Tuning an antibody against a Symploca autophagy-related protein

The target, an autophagy-related protein from an unclassified Symploca: MHFEVRFADFLKMLSKYPDRVPVIVEKSEGSMMPDLDKPKYFVPATLTVSAFIYTIRVRLNLAEEKDLSFLIKKKVITDISNTMETIYSEYEDEDGFLYIAYS

The starting antibody Fv: VH: QVQLKESGPGLVAPSQSLSITCTVSGLSVTSNRANWVRQPPGKGLEWLGMILYAGSVYYNSTLKSRLSISKDNSKSQIFLKMNSLQTIDDARYYCVRAVTRAQLFGYWGQGTLVTVSA VL: QAVVTQESALTTSPGETVTLTCRSSTGAVTEGNFPNWVQEKPDHLFTGLIGAASNRVPGVPARFSGSLIGDKAALTITGAQTEDEAIYFCALGAGDNLVFGGGTKLTVL

The predicted pose of the binder on its target:
Amino acid sequence: MHFEVRFADFLKMLSKYPDRVPVIVEKSEGSMMPDLDKPKYFVPATLTVSAFIYTIRVRLNLAEEKDLSFLIKKKVITDISNTMETIYSEYEDEDGFLYIAYS
Amino acid sequence: QVQLKESGPGLVAPSQSLSITCTVSGLSVTSNRANWVRQPPGKGLEWLGMILYAGSVYYNSTLKSRLSISKDNSKSQIFLKMNSLQTIDDARYYCVRAVTRAQLFGYWGQGTLVTVSA
Amino acid sequence: QAVVTQESALTTSPGETVTLTCRSSTGAVTEGNFPNWVQEKPDHLFTGLIGAASNRVPGVPARFSGSLIGDKAALTITGAQTEDEAIYFCALGAGDNLVFGGGTKLTVL
């Protein structure tokens, strides 16, 4: 669920960091993972999904043995070698943010 | 080597609907935003709307009630439908794709000429 | 009901630097207006040049650059070439619309 985004606000968001991908990260429904304190990220377009997973692991302060997965629309991302740009261009939501859940 | 090709009716009777198909081919810098733009004879450009990869659309607010933009990602096609055409809608209609998220207008098709006449 | 204004025509010579401007009736042009520049050559040949005020479309020659100068968006051609003779359009976000300027005819003599 996300707000209907006005065109002017969409353009403002695109203009802020044209070489970065805007992402909202939220805990998957039913997950026992800790909550994030900051859900909004502007990540380098060339960053891999695996590198971003690592960033989120660090922010969650997860033990080394805990696995962390990303989901988009309740489907686990399996090819984590893709760049964030690739995932963004495939799954961009109506408000211009890529919504990723962690579990 | 990305190519865009618009396919439309050429002539449309007044008060009828226009349907144009844009087919995208070439390298898959795919999934980016696409726009419809028109150029009336001897005049400048007018933006009609923009469709995001997921299917959300932003429309030119002055034309919104008559426009429908949609797409079929599996066929690499983008569609424009416009209702209630009048002679003021005479124009060359273009589909236009972004190349990266930093642009709205990158690759342009040749455009298709639409004439509204009886 | 924003109006986007460009010079109607400019003349330059090969090797010269020329700057085209793009102004909005609603106020100063900022990065939030997401300025784009487009080139039209004969027989309806359109190509994108610049997005997000200054981001060159891949494949566009380095002599084309975009910027914000004062309250306007600007397209600068550093070392103009005869093949740069064309009509140049800017487009700006304005409220819920994207509005094109009237275009600048650049002549290279």

Antibody residues are marked HC (heavy chain) or LC (light chain) and numbered sequentially along each chain; unmarked residues belong to the target. The site combines a hydrophobic helix face (F7, F10, L11, L14), the backbone around Y17 and R20, and an acidic stretch from E85 to E94. All structures and binding effects here are computed, not measured.

1. Would the antibody bind better or worse after A to P at LC position 52? Prediction: better. The alanine in CDR-L2 has no steady contact, while proline rests against target S15 and P18. Its compact ring probably supplies nonpolar contact at the helix's end. This variant becomes the working design.

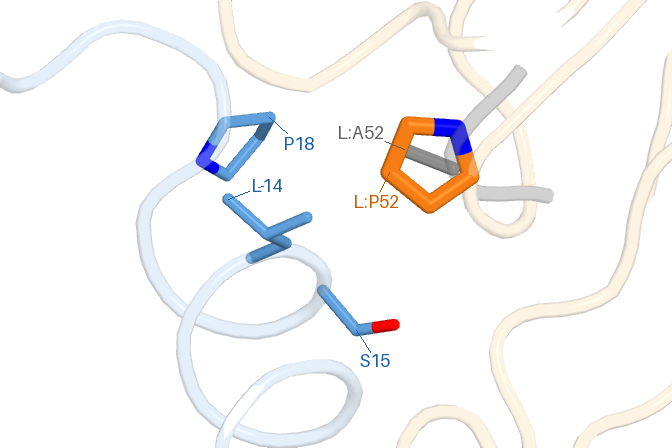
LC A52P beside target L14, S15 and P18, with the old side chain gray, the new one orange and target residues blue. Dashes in these pictures mark polar contacts in a single prediction; only those that persist from model to model count as bonds in the text.

2. Keep or cut N to P at HC position 32? Prediction: cut; binding worsens. This CDR-H1 asparagine hydrogen-bonds to the backbone of target S89. Proline cannot donate a hydrogen bond and only grazes Y88 and E92, which likely explains the decline.

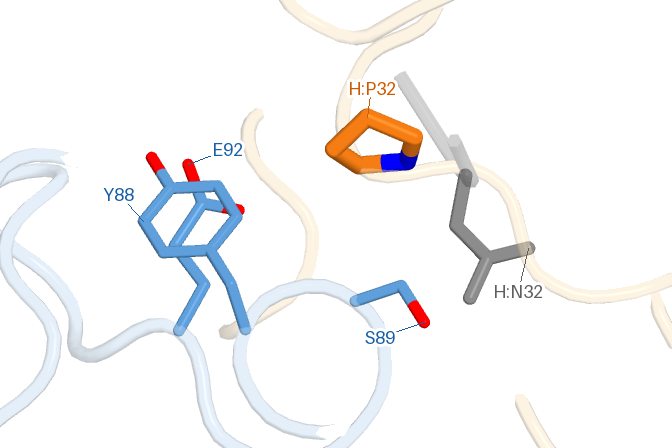
HC N32P with target Y88, S89 and E92.

3. Weaker or stronger with M to Y at HC position 50 and G to Y at LC position 93? Prediction: much weaker. HC M50 lies against target F10, and LC G93 just reaches L11. The variant has no reliable modelled pose. Two added rings may crowd the helix face, but neither can be blamed individually.

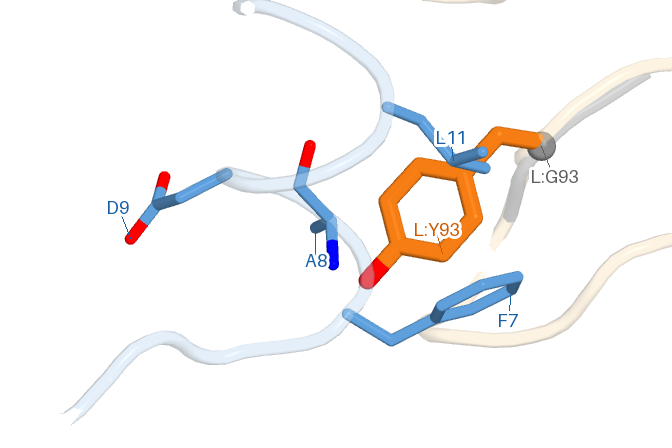
LC G93Y laid onto the earlier pose, with target F7, A8, D9 and L11.

4. Better or worse after R to T at HC position 101, L to P at HC 104 and L to K at LC 98? Prediction: far worse. HC R101 hydrogen-bonds to the backbone of target Y17 and R20, while HC L104 covers L14 and LC L98 covers F7. No trustworthy pose emerges, plausibly because a long hydrogen-bond donor and two hydrophobic supports go at once.

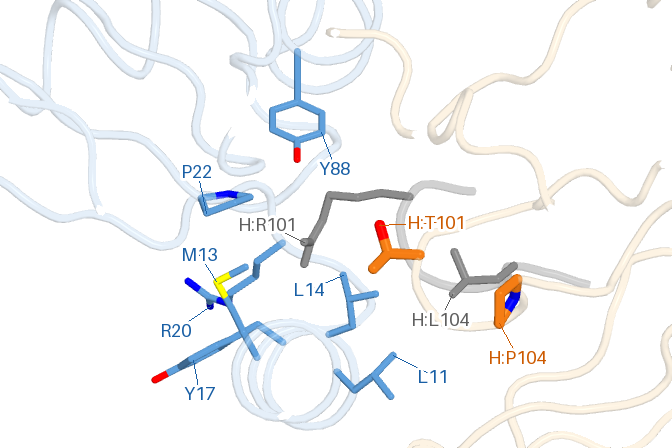
HC R101T and L104P laid onto the earlier pose, with target residues including L14, Y17 and R20.

5. What is the call on S to P at HC position 28 with P to A at LC 35? Prediction: keep; binding improves. Neither position steadily touches the target, before or after, so direct contacts do not explain the gain. The mutations may reshape CDR-H1 and CDR-L1. Both join the working design.

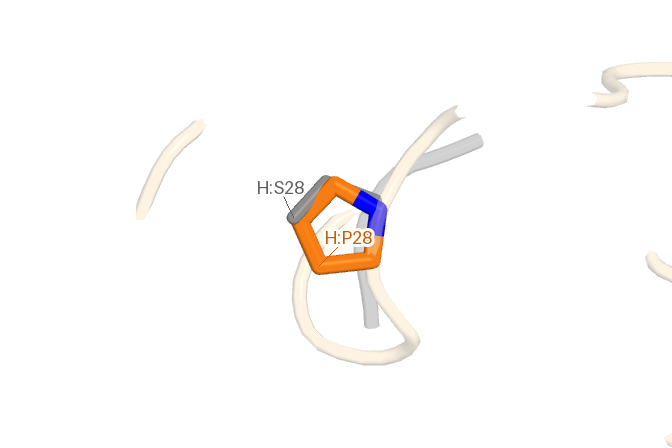
HC S28P, with no target residue close enough to draw.

6. Weaker or stronger with F to A at LC position 34 and D to R at LC 96? Prediction: much weaker. LC F34 spans target L11 and L14, whereas alanine reaches only L11. LC 96 skims F7 with either charge. Reduced hydrophobic cover could contribute, though the pair leaves the cause unresolved.

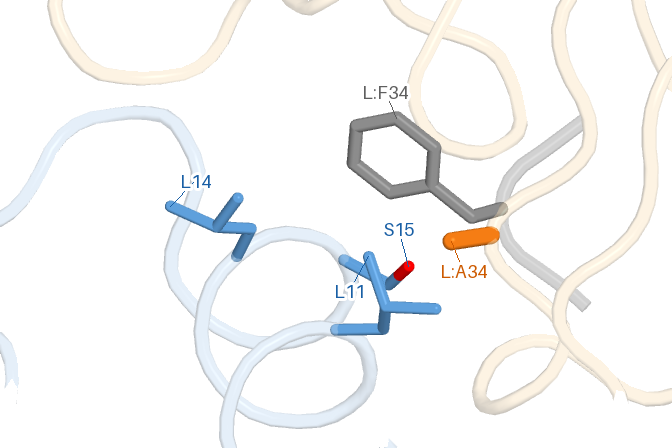
LC F34A with target L11, L14 and S15.

7. Does binding get better or worse after T to R at HC position 30, Y to G at HC 53 and D to R at LC 96? Prediction: better. HC T30 merely touches target E85; arginine adds a salt bridge, a natural match for this acidic stretch. HC G53 gives up the tyrosine's packing on Y88, S89 and E92, and LC R96 still only skims F7. The salt bridge is a plausible contributor, but is not tested alone. All three carry forward.

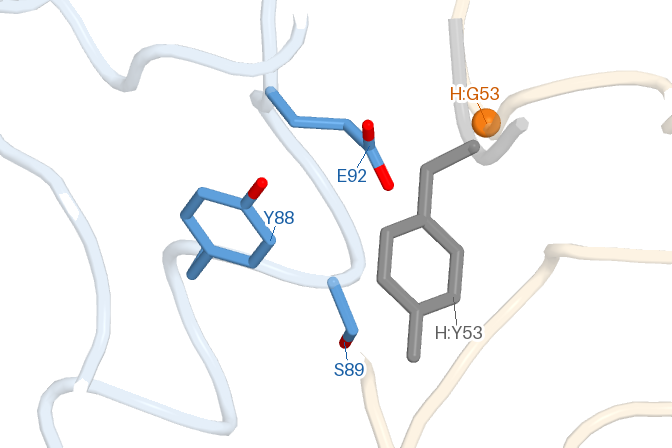
HC Y53G with target Y88, S89 and E92.

8. Keep or cut G to V at LC position 95? Prediction: cut; binding worsens sharply. This CDR-L3 glycine sits at the edge of target F7 and A8, and with valine the complex cannot be placed confidently. A branched side chain may not fit, or the loop may need glycine's backbone freedom.

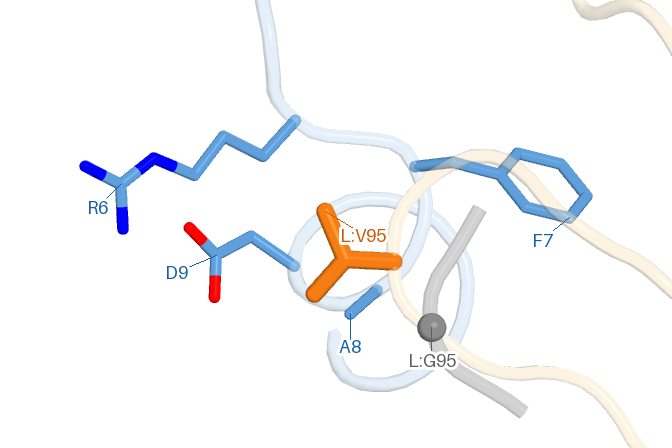
LC G95V laid onto the earlier pose, with target R6, F7, A8 and D9.

9. Weaker or stronger with E to A at LC position 31 and F to A at LC 34? Prediction: much weaker. LC 31 retains its hydrogen bond to target S15, which uses the antibody's backbone. LC A34 again loses L14, and the bond from HC R33 to Y88 disappears. Trimming both CDR-L1 side chains may leave the helix poorly supported.

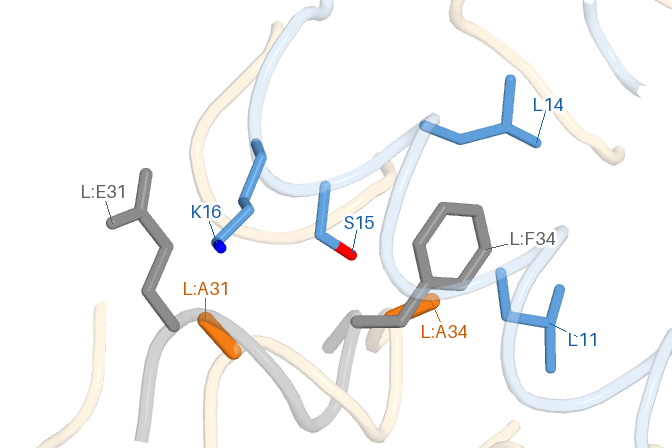
LC F34A and E31A with target L11, L14, S15 and K16.

10. Better or worse after Q to N at HC position 103, F to A at LC 34 and A to T at LC 53? Prediction: better. HC 103 and LC 53 make no steady contact in either form. LC A34 again holds only target L11, but HC R33 picks up L14, and HC N32 now packs against S89. Compensation is possible, yet HC R33 also reaches L14 in variant 9, so that alone cannot explain it. Evidently the alanine's effect depends on its company. All three enter the working design.

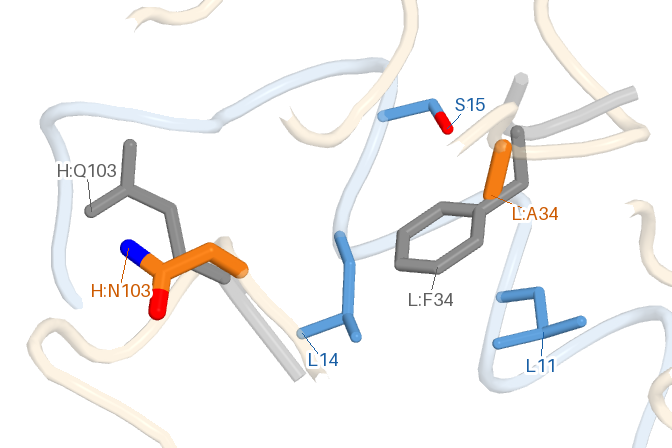
LC F34A and HC Q103N with target L11, L14 and S15.

11. What is the call on R to Q at HC position 101 with E to V at LC 31? Prediction: cut; binding worsens. HC R101 lies along target L14, P22 and Y88 and hydrogen-bonds to Y17, R20 and E85. The shorter glutamine keeps Y88 and bonds to the P18 backbone instead. LC V31 preserves the backbone bond to S15, making the lost arginine network the likelier cause.

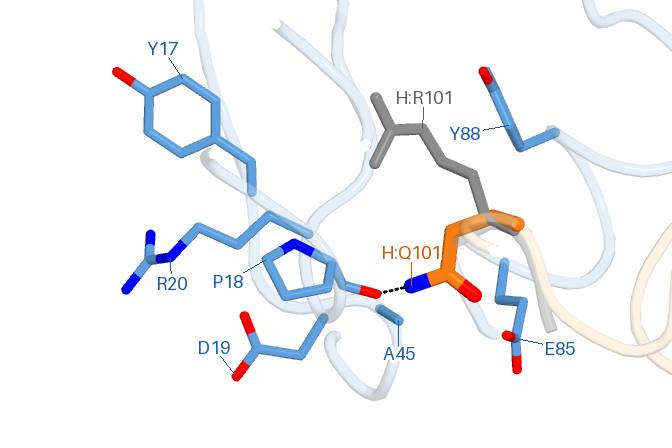
HC R101Q with target residues including Y17, P18, R20, E85 and Y88.

12. Weaker or stronger with A to W at HC position 102 and G to L at LC 93? Prediction: much weaker. Tryptophan keeps alanine's contact with target P18 and adds a hydrogen bond to its backbone. Leucine touches F7, A8 and L11, where glycine only brushes L11. However, the bonds from HC R101 to E85 and LC E31 to S15 vanish, suggesting that the added bulk displaces neighbours.

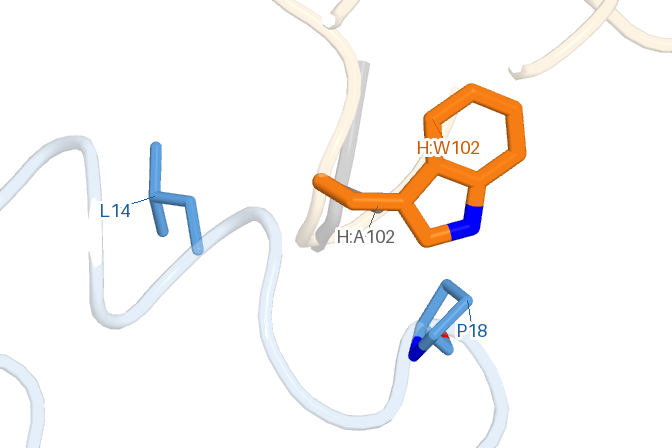
HC A102W with target L14 and P18.

13. Better or worse after R to T at HC position 30, T to G at HC 100 and A to G at HC 102? Prediction: far worse. HC T30 loses the salt bridge to target E85, and HC G102 loses alanine's packing on P18. HC 100 stays marginal to E85. Both losses could matter, and two glycines may also loosen CDR-H3.

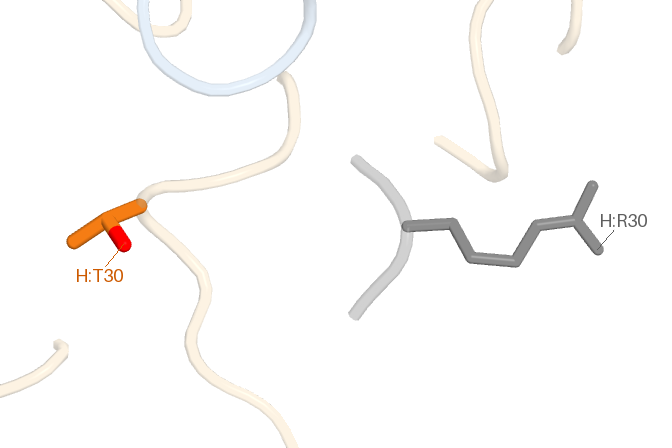
HC R30T, with the earlier antibody laid onto the new pose and no target residue close enough to draw.

14. Keep or cut S to D at HC position 31 with N to D at LC 97? Prediction: cut; binding worsens sharply. Before and after, HC 31 only grazes target S89 and LC 97 only grazes F7. Elsewhere, HC N32 lets go of S89 and HC R33 loses its salt bridge to E92. Added negative charge, especially near the acidic stretch, may be unwelcome.

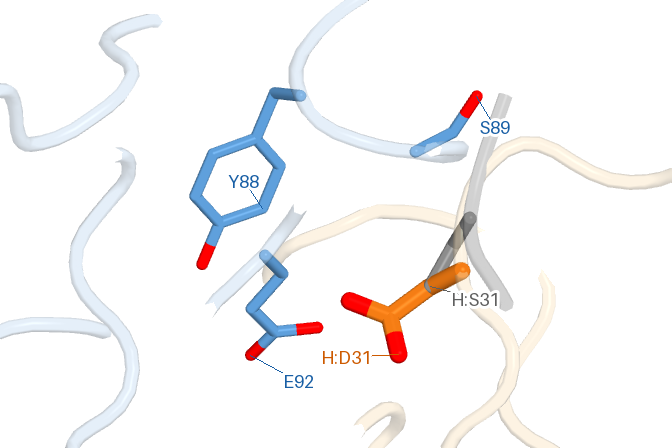
HC S31D with target Y88, S89 and E92.

15. Weaker or stronger with A to I at HC position 54, A to W at HC 102 and R to M at LC 96? Prediction: much weaker. HC I54 keeps alanine's contacts and adds packing on target E92, HC W102 stays on P18, and LC M96 reaches F3 and E4 where arginine only skims F7. Meanwhile HC L52 loses E92 and D93, and HC R33 loses L14. The new packing may come at the expense of the existing fit.

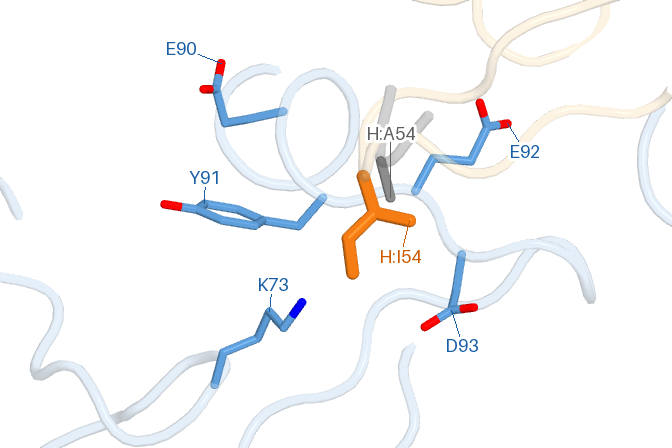
HC A54I with target K73, E90, Y91, E92 and D93.

The best design is variant 10, predicted to bind far better than the starting antibody: VH: QVQLKESGPGLVAPSQSLSITCTVSGLPVRSNRANWVRQPPGKGLEWLGMILGAGSVYYNSTLKSRLSISKDNSKSQIFLKMNSLQTIDDARYYCVRAVTRANLFGYWGQGTLVTVSA VL: QAVVTQESALTTSPGETVTLTCRSSTGAVTEGNAANWVQEKPDHLFTGLIGPTSNRVPGVPARFSGSLIGDKAALTITGAQTEDEAIYFCALGAGRNLVFGGGTKLTVL

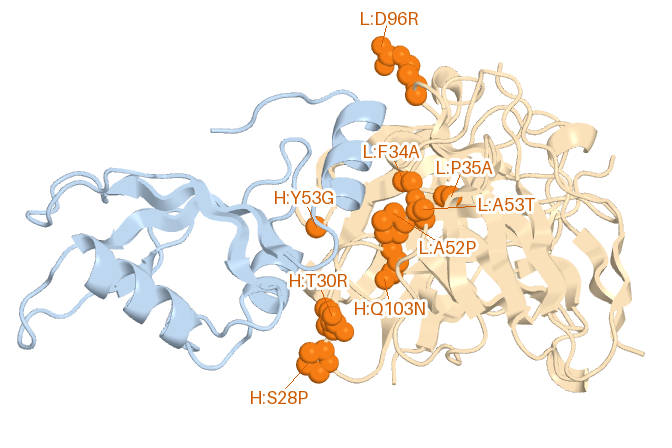
The final complex, with the target pale blue, the antibody pale orange and side chains that differ from the start as orange spheres.

What does this target want? On the helix face, the predictions favor hydrophobic cover: HC W47, HC M50, HC Y58 and LC L98 around F7, with HC L52 and HC Y58 on F10. Around P18 they favor compact nonpolar residues, LC P52 and HC A102, alongside the long HC R101, which bonds to the Y17 and R20 backbone.

Along the acidic stretch, they favor positive charges and hydrogen bonds: HC R30 at E85, HC R33 at E92, HC N32 at S89 and HC S56 at D93. The small HC G53 and HC A54 meet E92 backbone to backbone.

The predictions argue against proline at HC 32 and valine at LC 95. Less conclusively, because these mutations come in combinations, they disfavor bulk at LC 93 or HC 102, shortening HC R101, and adding aspartates at the rim. Alanine at LC 34 is favored only alongside HC N103 and LC T53.